# Computational notebook: an antibody Fv against a hydrogenase formation chaperone

The target was a chaperone of the HypC/HybG/HupF family, small proteins that help hydrogenases mature; the sequence used may be one domain of it. The binder was an antibody Fv, with a heavy chain (HC) and a light chain (LC), each numbered sequentially from its first residue. Every structure and every outcome below was computed; nothing was measured at the bench.

Target: MCLAVPAKVVEIKDADTLLVDFGGIKREVKSTLLSEKVSVNDYVLVHIGYAMAVVDEEDALETLQLLTEIETYNQNVESFSEEG

Starting design, HC then LC: VH: QVQLTESGPGLVAPSQSLSITCTVSGFSDDNDEFHWVRQPPGKGLEWLVVIWDDGDTNYNSALKSRLSISKDNSKSQVFLKMNSLQTDDTAMYYCARFHKRHYWGQGTTLTVSS VL: DIELTQSPATLSVTPGDSVSLSCRASQSVLVGVHWYQQKSHESPRLLIKYDFMRASGIPSRFSGSGSGTDFTLSINSVETEDFGMYFCQQSLGGPYTFGGGTKLEIK

Modelled complex:
């Protein structure tokens, strides 16, 4: 299973490179595999340093919310284990 | 709401040309792309062509010599032309948007018959 | 061109059964595939995009998975409304292509 994470395009640095925001953490990713055209403020699916697709903002935010819920659950379990 | 509505001639004689129109309503995106896809009766889907808002195009290579796509942004319309129609071009023809959210029109039936 | 091969061609099940539909690509599709349902005389309806993203309004009994060249649509506890045709589609590395479809029918 390939896990891809939505990120917001902050800057198109050049023909092959985007700067994206993963909820406060900015990373450069390669755009050489995109077949869709992309603009600043679009959301892209990122996998292993590559933007793979352009996705609708509502779908991206919904996916990020689900990932955040999983992360919060894991952090709660980890916090209980570490304390106890 | 994005809506895609196809209109076309319905019945066409062999060797004639198809012209069908997709009318797009709702909001648009700077990088929108519009596709034509067809489906012969009882068969699968065949992608034909895409056109982007900037005028770039990409065609199904097997059909490229017979296909032409264009658009009129002022009317929010996308046009498909296909030349030299034969009976095996009989199909439902769909206009679709495969960028971000995916939308399909209701389709328009083309029958190629003498 | 990336060819998509769906199997089985027909899947006969009883409501309540759980099923998996296969889509195999002739070369790697890293971003994954999309899955559509098509009922008789209707336009295709998007179920899953990019393997894992359920489209708005699609019940949670539908899920997708896969990697590389092998992709699966799973339907947990099939309902009577689920019978119809299912297609996979790839949109990475045009031209865009569709699988031949799997017919899900009542046993």
């Amino acid at each position: 299973m390939c896990l891809a994470v939505p990120a917001k395009v902050v800057e198109i640095k050049d023909a092959d490179t985007l700067l994206v925001d993963f909820g406060g953490i900015k990373r450069e990713v390669k755009s050489t595999l995109l077949s869709e055209k992309v603009s600043v403020n679009d959301y892209v699916l990122v996998h292993i340093g590559y933007a793979m697709a352009v996705v609708d903002e509502e779908d991206a935010l919904e996916t990020l919310q689900l990932l955040t819920e999983i992360e919060t659950y894991n952090q709660n379990v980890e916090s209980f284990s570490e304390e106890g | 709401q994005v809506q895609l509505t196809e209109s076309g001639p319905g019945l066409v004689a062999p060797s004639q040309s198809l012209s069908i129109t997709c009318t797009v309503s709702g909001f648009s995106d700077d990088n929108d792309e519009f596709h034509w896809v067809r489906q012969p009766p009882g068969k699968g889907l065949e992608w034909l062509v895409v056109i982007w808002d900037d005028g770039d195009t990409n065609y199904n290579s097997a059909l490229k010599s017979r296909l032409s796509i264009s658009k009129d942004n002022s009317k929010s319309q996308v046009f498909l032309k296909m030349n030299s129609l034969q009976t095996d071009d009989t199909a439902m023809y769909y206009c679709a948007r495969f960028h971000k959210r995916h939308y399909w029109g209701q389709g328009t039936t083309l029958t190629v018959s003498s | 061109d990336i060819e998509l091969t769906q199997s089985p061609a027909t899947l006969s099940v009883t409501p309540g059964d759980s099923v998996s539909l296969s889509c195999r690509a002739s070369q790697s599709v890293l971003v994954g595939v999309h899955w559509y349902q098509q009922k008789s005389h209707e336009s295709p309806r998007l179920l899953i995009k990019y393997d894992f993203m359920r489209a708005s309004g699609i019940p949670s009994r539908f899920s997708g998975s896969g990697s590389g060249t092998d992709f699966t649509l799973s339907i947990n506890s099939v309902e009577t409304e689920d019978f119809g045709m299912y297609f996979c589609q790839q949109s990475l590395g045009g031209p865009y292509t569709f699988g031949g479809g799997t017919k899900l029918e009542i046993k």

The site posed a mixed chemical problem. Target residues Leu45, Met52, Ala53, Val54 and Val55 offered a greasy strand surface. Acids crowded its edges: Asp42, Asp56, Glu58, Asp59 and Glu62. A nearby loop set Ser35, Glu36 and Lys37 side by side, so that opposite charges lay next to each other. A binder here had to cover the greasy part, answer the acids with positive or hydrogen-bonding groups, and keep its own acids near Lys37 and away from Glu36.

The starting design placed HC Lys100 and Arg101 among the acids, HC Asp54 and Asp56 by Lys37, and LC Tyr50, Phe52 and Met53 over the greasy surface. Each mutant was built on the running best, which at first was this design, and replaced it only if predicted to be better.

## 1. HC K100A with LC F52H

This mutant combined K100A in CDR-H3 of the HC with F52H in CDR-L2 of the LC. It was a far poorer predicted binder, and the running best stayed as it was. HC Lys100 had formed a salt bridge with target Asp42 and packed against Val54, Val55 and Asp56; LC Phe52 had packed on target Ala4. The model gave no trustworthy placement for the mutant, so its new contacts could not be read. Alanine has neither the charge nor the length of lysine, which probably contributed, but the two swaps were not separated.

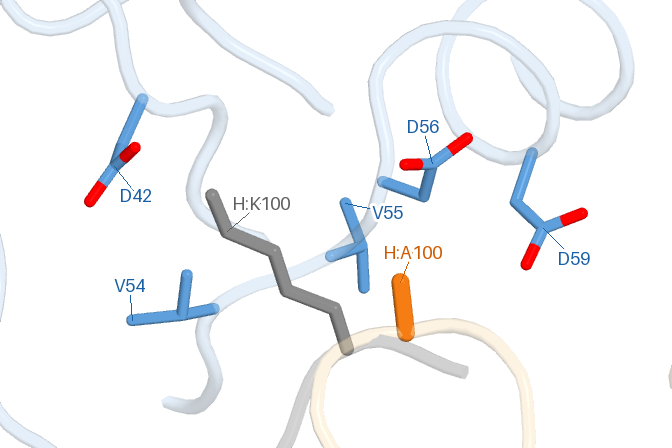
Close-up of HC K100A, with the old side chain in gray, the new one in orange and target residues, including Asp42, Val54 and Val55, in blue. Only one of the repeated predictions is pictured each time, with dashes for its possible hydrogen bonds; the description keeps to bonds found in a majority of the models.

## 2. HC N31D, H99Y and K100R with LC L30V

Four swaps came together: N31D, H99Y and K100R in the HC, and L30V in the LC. The predicted effect was strongly negative, and none was kept. HC Asn31 had hydrogen-bonded to target Ser39 and packed on Lys37, HC His99 had hydrogen-bonded to Glu36, and LC Leu30 had packed on Met52. HC Lys100 had held its salt bridge with Asp42. Arginine keeps the positive charge at position 100, so loss of charge there could not explain the result. With no reliable pose, the fault could not be assigned to any one swap.

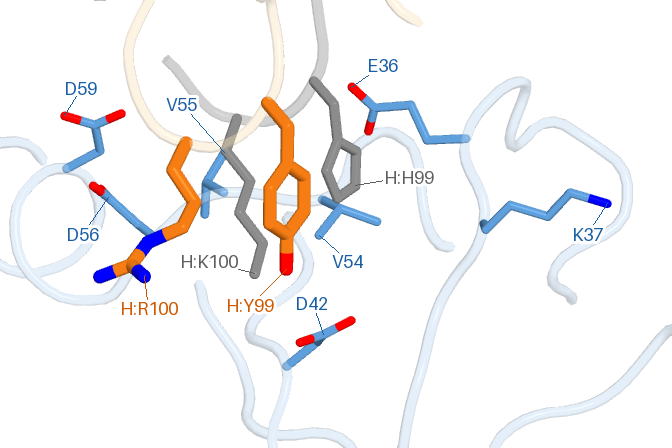
Close-up of HC K100R and H99Y, with target residues including Glu36, Lys37, Asp42 and Val54.

## 3. HC D54S, D56E and K100R with LC V31N

Here D54S and D56E in CDR-H2 joined K100R in CDR-H3 and V31N in CDR-L1. The mutant was a far poorer predicted binder, and the running best was unchanged. HC Asp54 and Asp56 had both formed salt bridges with target Lys37, and LC Val31 had packed on Met52. Serine gives up the charge at position 54, and asparagine puts a polar group where a greasy one had met methionine; either may have hurt. No dependable pose emerged to show which mattered.

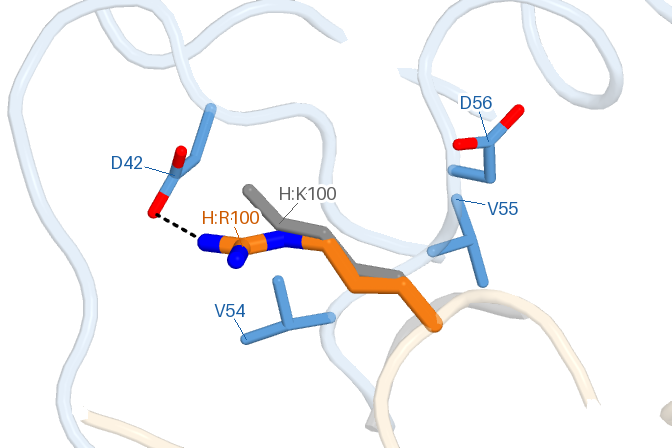
Close-up of HC K100R, with target residues Asp42, Val54, Val55 and Asp56.

## 4. HC H99Y with LC L92F

This pair joined H99Y in CDR-H3 to L92F in CDR-L3. It was a poorer predicted binder, though by less than the mutants before it, and neither swap was carried forward. HC Tyr99 still packed on target Glu36 and Val54, but the hydrogen bond to Glu36 made by His99 gave way to one from the tyrosine side chain to the backbone of Lys37. LC Leu92 had only grazed target Leu33, and Phe92 found no lasting contact. LC Ser56 gained a hydrogen bond from its backbone to Asp59. The lost bond to Glu36 may have been the cost, though the LC swap clouds that reading.

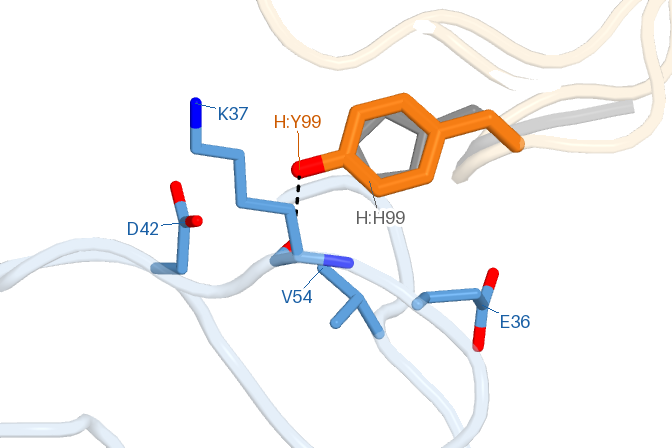
Close-up of HC H99Y, with target residues Glu36, Lys37, Asp42 and Val54.

## 5. HC N31Y, W52Q and K100L with LC L92I

Three HC swaps, N31Y, W52Q and K100L, came with L92I in the LC. The mutant was a far poorer predicted binder, and the running best held. HC Trp52 in CDR-H2 had packed on target Lys37, and HC Lys100 had paired with Asp42. Leucine cannot form that salt bridge, and glutamine lacks tryptophan's broad aromatic face, so either change could have weakened the site. The pose was too uncertain to apportion blame.

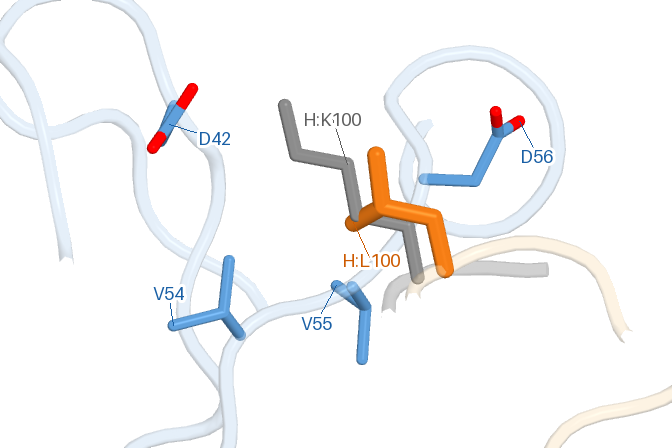
Close-up of HC K100L, with target residues Asp42, Val54, Val55 and Asp56.

## 6. HC K100M

K100M was the only swap. The predicted effect was strongly negative, and HC Lys100 stayed. This mutant isolated the position: methionine is also long and flexible, but it is uncharged. The likeliest reason is the loss of the positive charge that had faced target Asp42, although no confident placement was available to confirm it.

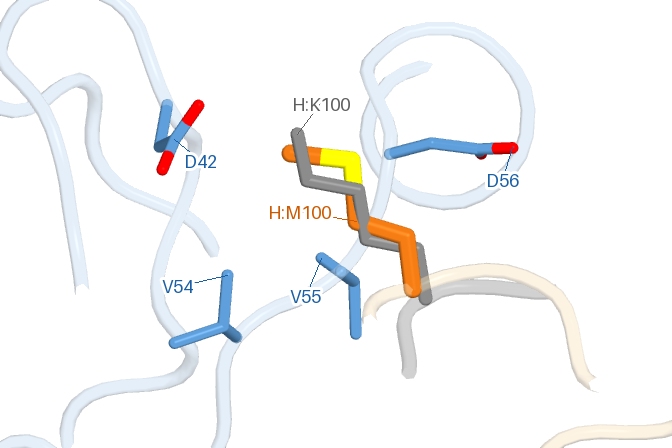
Close-up of HC K100M, with target residues Asp42, Val54, Val55 and Asp56.

## 7. HC N31W

N31W in CDR-H1 was made alone. It was a better predicted binder and became the running best. The contacts did not explain this simply. Trp31 itself held no lasting contact with the target, and Asn31's packing on Lys37 and hydrogen bond to Ser39 were gone. Its neighbours shifted instead: the HC Asp32 side chain hydrogen-bonded to the backbone of Lys37, and HC Trp52 packed on Ser35 and Glu36, while HC Asp54 lost its salt bridge with Lys37. Any benefit was therefore probably indirect.

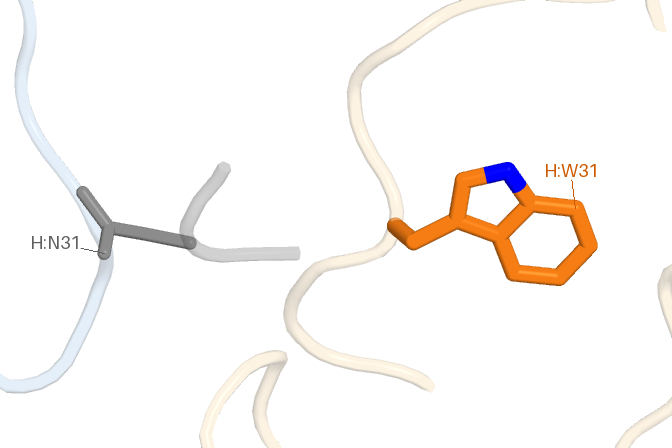
Close-up of HC N31W, with the old binder laid onto the new pose and no target residue close enough to be drawn.

## 8. HC H99V

H99V was tried alone in CDR-H3. The mutant was a far poorer predicted binder, and His99 was retained. The histidine had hydrogen-bonded to target Glu36 and packed on Glu36 and Val54. Valine is greasy and has no side-chain group for a hydrogen bond, so losing that polar contact is a plausible cause. The mutant's own pose was not reliable enough to check.

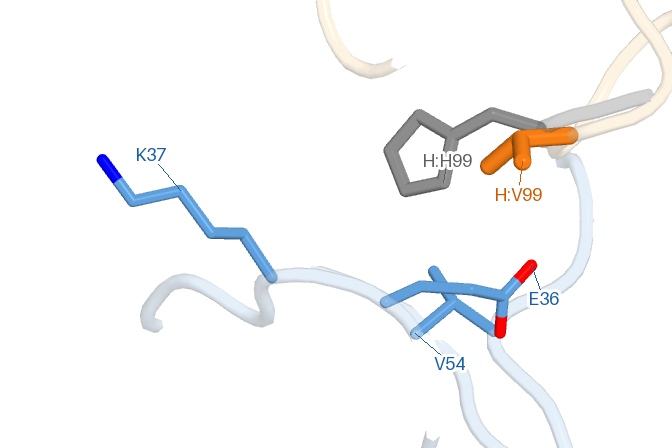
Close-up of HC H99V, with target residues Glu36, Lys37 and Val54.

## 9. LC M53Q

The single swap was M53Q in CDR-L2. Its predicted effect was strongly negative, and the running best did not change. LC Met53 had packed on target Val55, Asp59 and Thr63. Glutamine is similar in length but polar, which suggests that the greasy character of methionine mattered here. The model settled on no clear pose for the mutant.

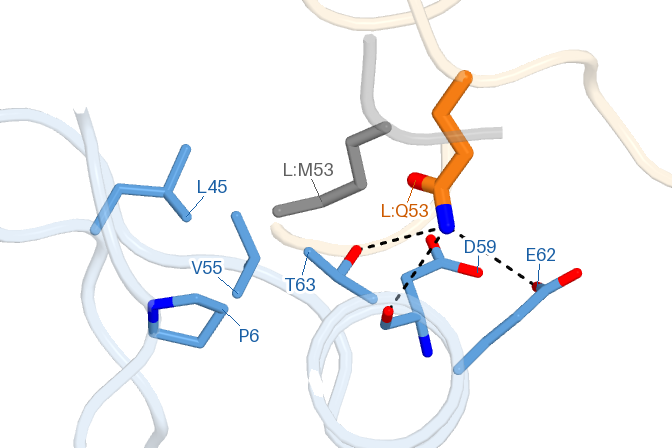
Close-up of LC M53Q, with target residues including Leu45, Val55, Asp59 and Thr63.

## 10. LC M53N

M53N changed the same LC residue, again alone. This too was a far poorer predicted binder, and Met53 remained. Asparagine is both shorter than methionine and polar, so it probably offered less to target Val55 and Thr63. Once more, no new contacts could be read with confidence.

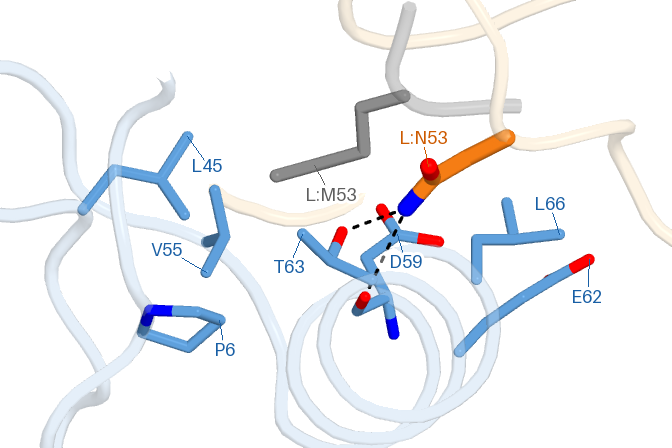
Close-up of LC M53N, with target residues including Leu45, Val55, Asp59 and Thr63.

## 11. LC G32Y with A55V

Two LC swaps came together, G32Y in CDR-L1 and A55V in CDR-L2. The mutant was a better predicted binder, and both were carried forward. Gly32 had made no lasting contact; the Tyr32 side chain hydrogen-bonded to the backbone of target Met52 and packed on that residue. Position 55 only grazed Asp59 before and after. Elsewhere, LC Phe52 packed on Ala4 and LC Ser56 hydrogen-bonded to Glu62, while LC Met53 lost its packing on Asp59. The tyrosine contacts may have helped, but the pair was never split.

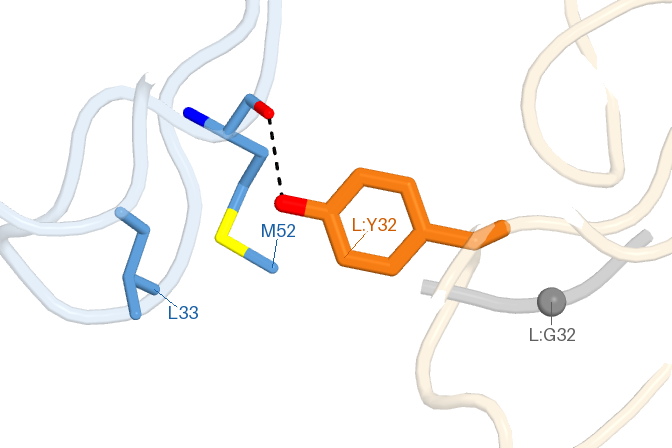
Close-up of LC G32Y, with the old binder laid onto the new pose and target residues Leu33 and Met52.

## 12. HC E33I with LC Y32W, Y50I and F52R

E33I in the HC was combined with Y32W, Y50I and F52R in the LC. The result was a far poorer predicted binder, and all four swaps were dropped. HC Glu33 had sat close to target Glu36, an unfavourable pairing of like charges. LC Tyr50 had packed on Leu45, Ala53 and Val55, and LC Phe52 on Ala4, Leu45 and Thr63. Arginine brings a charge to that largely greasy spot, a plausible penalty, but the pose was unreliable and the swaps were not separated.

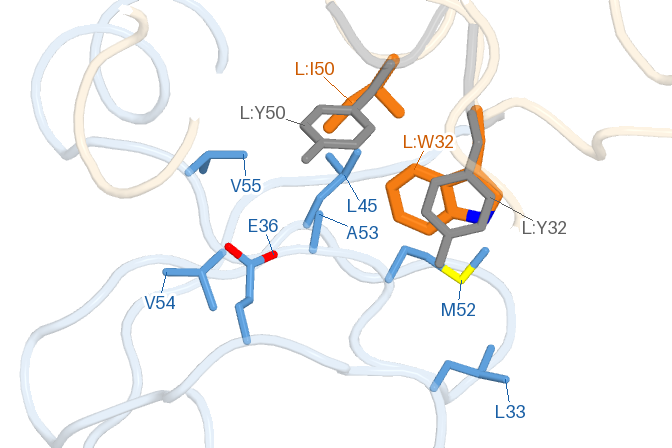
Close-up of LC Y32W and Y50I, with the variant laid onto the earlier design's pose and target residues including Leu45, Met52, Ala53 and Val55.

## 13. LC K49G with F52G

Both swaps put glycine into the LC: K49G in the framework and F52G in CDR-L2. The predicted effect was strongly negative, and the running best stood. Lys49 had formed salt bridges with target Asp56 and Asp59, and Phe52 had covered Ala4, Leu45 and Thr63. Glycine has no side chain to replace either the charge or the aromatic ring, which probably accounts for much of the loss. The two contributions could not be told apart.

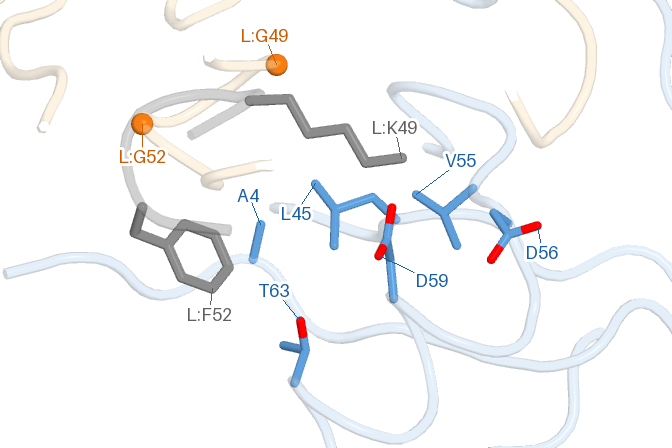
Close-up of LC K49G and F52G, with target residues including Ala4, Leu45, Asp56 and Asp59.

## 14. HC D53F and R101E with LC K49F and F52Y

D53F and R101E in the HC were paired with K49F and F52Y in the LC. This was a far poorer predicted binder, and nothing was kept. HC Asp53 had formed a salt bridge with target Lys37, HC Arg101 had paired with Asp56 and Glu58, and LC Lys49 with Asp56 and Asp59. R101E sets an acid among acids, and the two phenylalanines remove charges that had been paired, so electrostatics are the likely problem. F52Y was a milder change whose own effect stayed hidden.

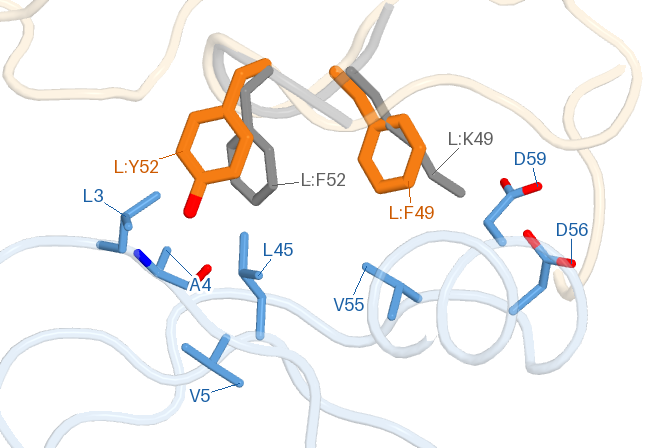
Close-up of LC F52Y and K49F, with the variant laid onto the earlier design's pose and target residues including Ala4, Leu45, Asp56 and Asp59.

## 15. HC R101F with LC S56D

R101F in CDR-H3 came with S56D in CDR-L2. The mutant was a far poorer predicted binder, so the running best remained. HC Arg101 had formed salt bridges with target Asp56 and Glu58. LC Ser56 had packed on Glu58 and hydrogen-bonded to Asp59 and Glu62. One swap removed a positive charge and the other added a negative one near acids; both probably worked against the site, though no sound pose showed how.

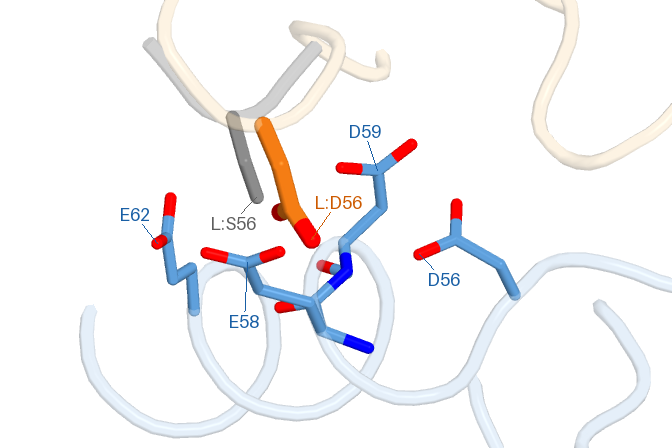
Close-up of LC S56D, with the variant laid onto the earlier design's pose and target residues Asp56, Glu58, Asp59 and Glu62.

## 16. HC E33K, W52L and H99S with LC S56N

Three HC swaps, E33K, W52L and H99S, joined S56N in the LC. The predicted effect was strongly negative, and all were discarded. This time the contacts could be read. HC Lys33 gained a salt bridge with target Glu36 and a hydrogen bond to Ser35. Against that, Leu52 made no lasting contact, Ser99 kept the hydrogen bond to Glu36 but lost the packing, and LC Asn56 kept only its backbone hydrogen bond to Asp59. HC Asp32 and Asp53 also lost their contacts with Lys37. The new salt bridge apparently did not make up for these losses.

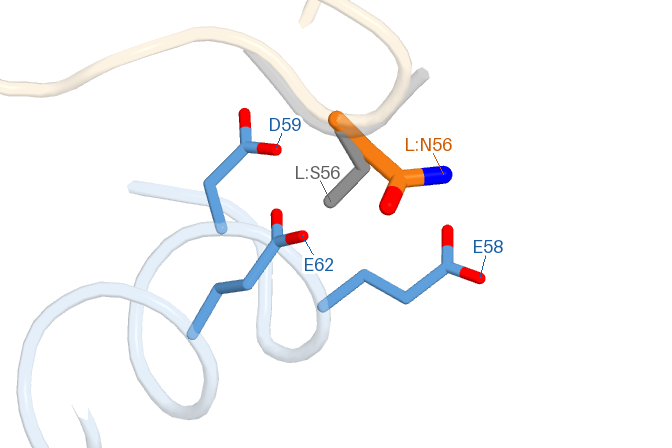
Close-up of LC S56N, with target residues Glu58, Asp59 and Glu62.

## 17. LC M53S

M53S was made alone in CDR-L2. It was a far poorer predicted binder, and Met53 stayed in the running best. The methionine had packed on target Val55 and Thr63. Serine is small and polar, so it probably could not cover the same greasy surface. The mutant's placement was too doubtful to show more.

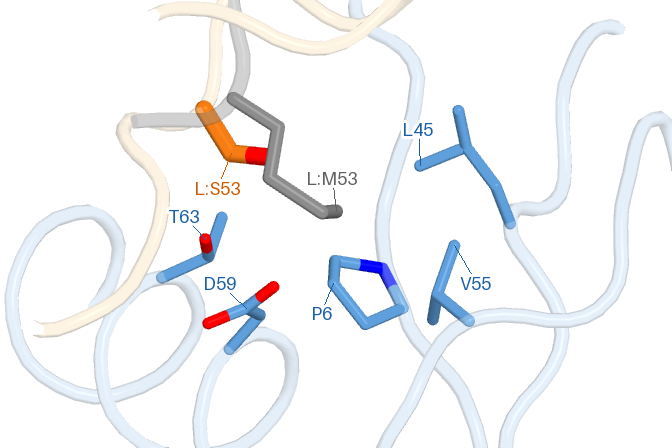
Close-up of LC M53S, with the variant laid onto the earlier design's pose and target residues including Leu45, Val55, Asp59 and Thr63.

## 18. HC E33Q with LC L30I, Y32G and V33L

E33Q in the HC came with L30I, Y32G and V33L in CDR-L1 of the LC. The mutant was a better predicted binder and became the running best. HC Gln33 no longer set a negative charge near target Glu36, and its side chain hydrogen-bonded to the backbone of Ser35. LC Ile30 packed on His47 instead of Met52, Gly32 gave up both tyrosine contacts, and Leu33 touched nothing lasting. The HC Trp52 and His99 side chains gained hydrogen bonds to the backbones of Ser35 and Lys37. Relief of the like-charge clash may have helped, but the four swaps were not separated.

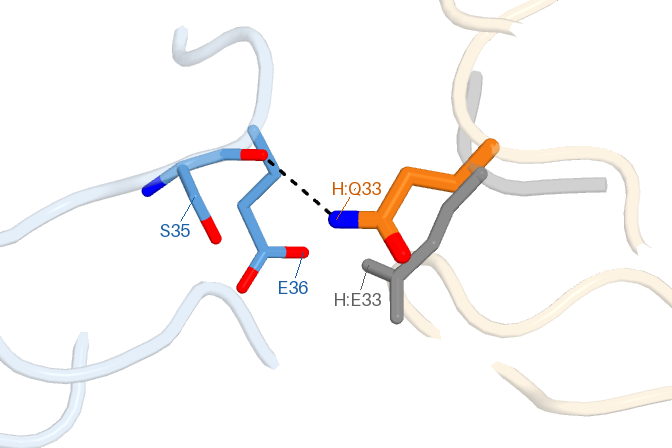
Close-up of HC E33Q, with target residues Ser35 and Glu36.

## The overall best

The last mutant was the overall best, and a far better predicted binder than the starting design. It differed from the start by N31W and E33Q in the HC and by L30I, V33L and A55V in the LC; LC position 32 was glycine again.

Final design, HC then LC: VH: QVQLTESGPGLVAPSQSLSITCTVSGFSDDWDQFHWVRQPPGKGLEWLVVIWDDGDTNYNSALKSRLSISKDNSKSQVFLKMNSLQTDDTAMYYCARFHKRHYWGQGTTLTVSS VL: DIELTQSPATLSVTPGDSVSLSCRASQSVIVGLHWYQQKSHESPRLLIKYDFMRVSGIPSRFSGSGSGTDFTLSINSVETEDFGMYFCQQSLGGPYTFGGGTKLEIK

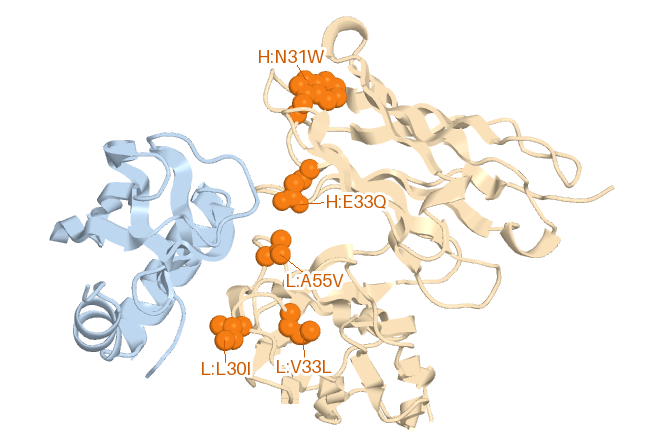
The whole final complex, with the target in pale blue, the binder in pale orange and the side chains that differ from the start as orange spheres.

## What this target wants from a binder

The predictions favored a lysine at HC position 100, facing target Asp42 and packing on Val54. Methionine alone failed there, and alanine, leucine and arginine failed in combinations. They also favored histidine at HC 99, which both hydrogen-bonded to Glu36 and packed; valine alone failed, and tyrosine and serine did poorly in company.

The clearest LC lesson was at position 53, where a greasy methionine suited Leu45, Val55 and Thr63, and three polar replacements each failed alone. Aromatic Tyr50 and Phe52 covered the surface around it, but their replacements were tested only in groups.

Positive side chains at HC 101 and LC 49 matched the acids Asp56, Glu58 and Asp59, and a small hydrogen-bonding serine at LC 56 suited the same edge. Near Lys37, HC Asp32 and Asp53 fitted. These too rest on contacts and on grouped swaps, so they are held with less certainty.

At HC 33, neutral glutamine appeared in a better mutant, whereas isoleucine and lysine appeared in far poorer ones, all in combinations. Tryptophan at HC 31 helped on its own without touching the target, a reminder that contacts do not explain every gain. What the predictions advise avoiding is an uncharged residue at HC 100, a polar one at LC 53 and, more tentatively, added acids beside the target's acidic edge.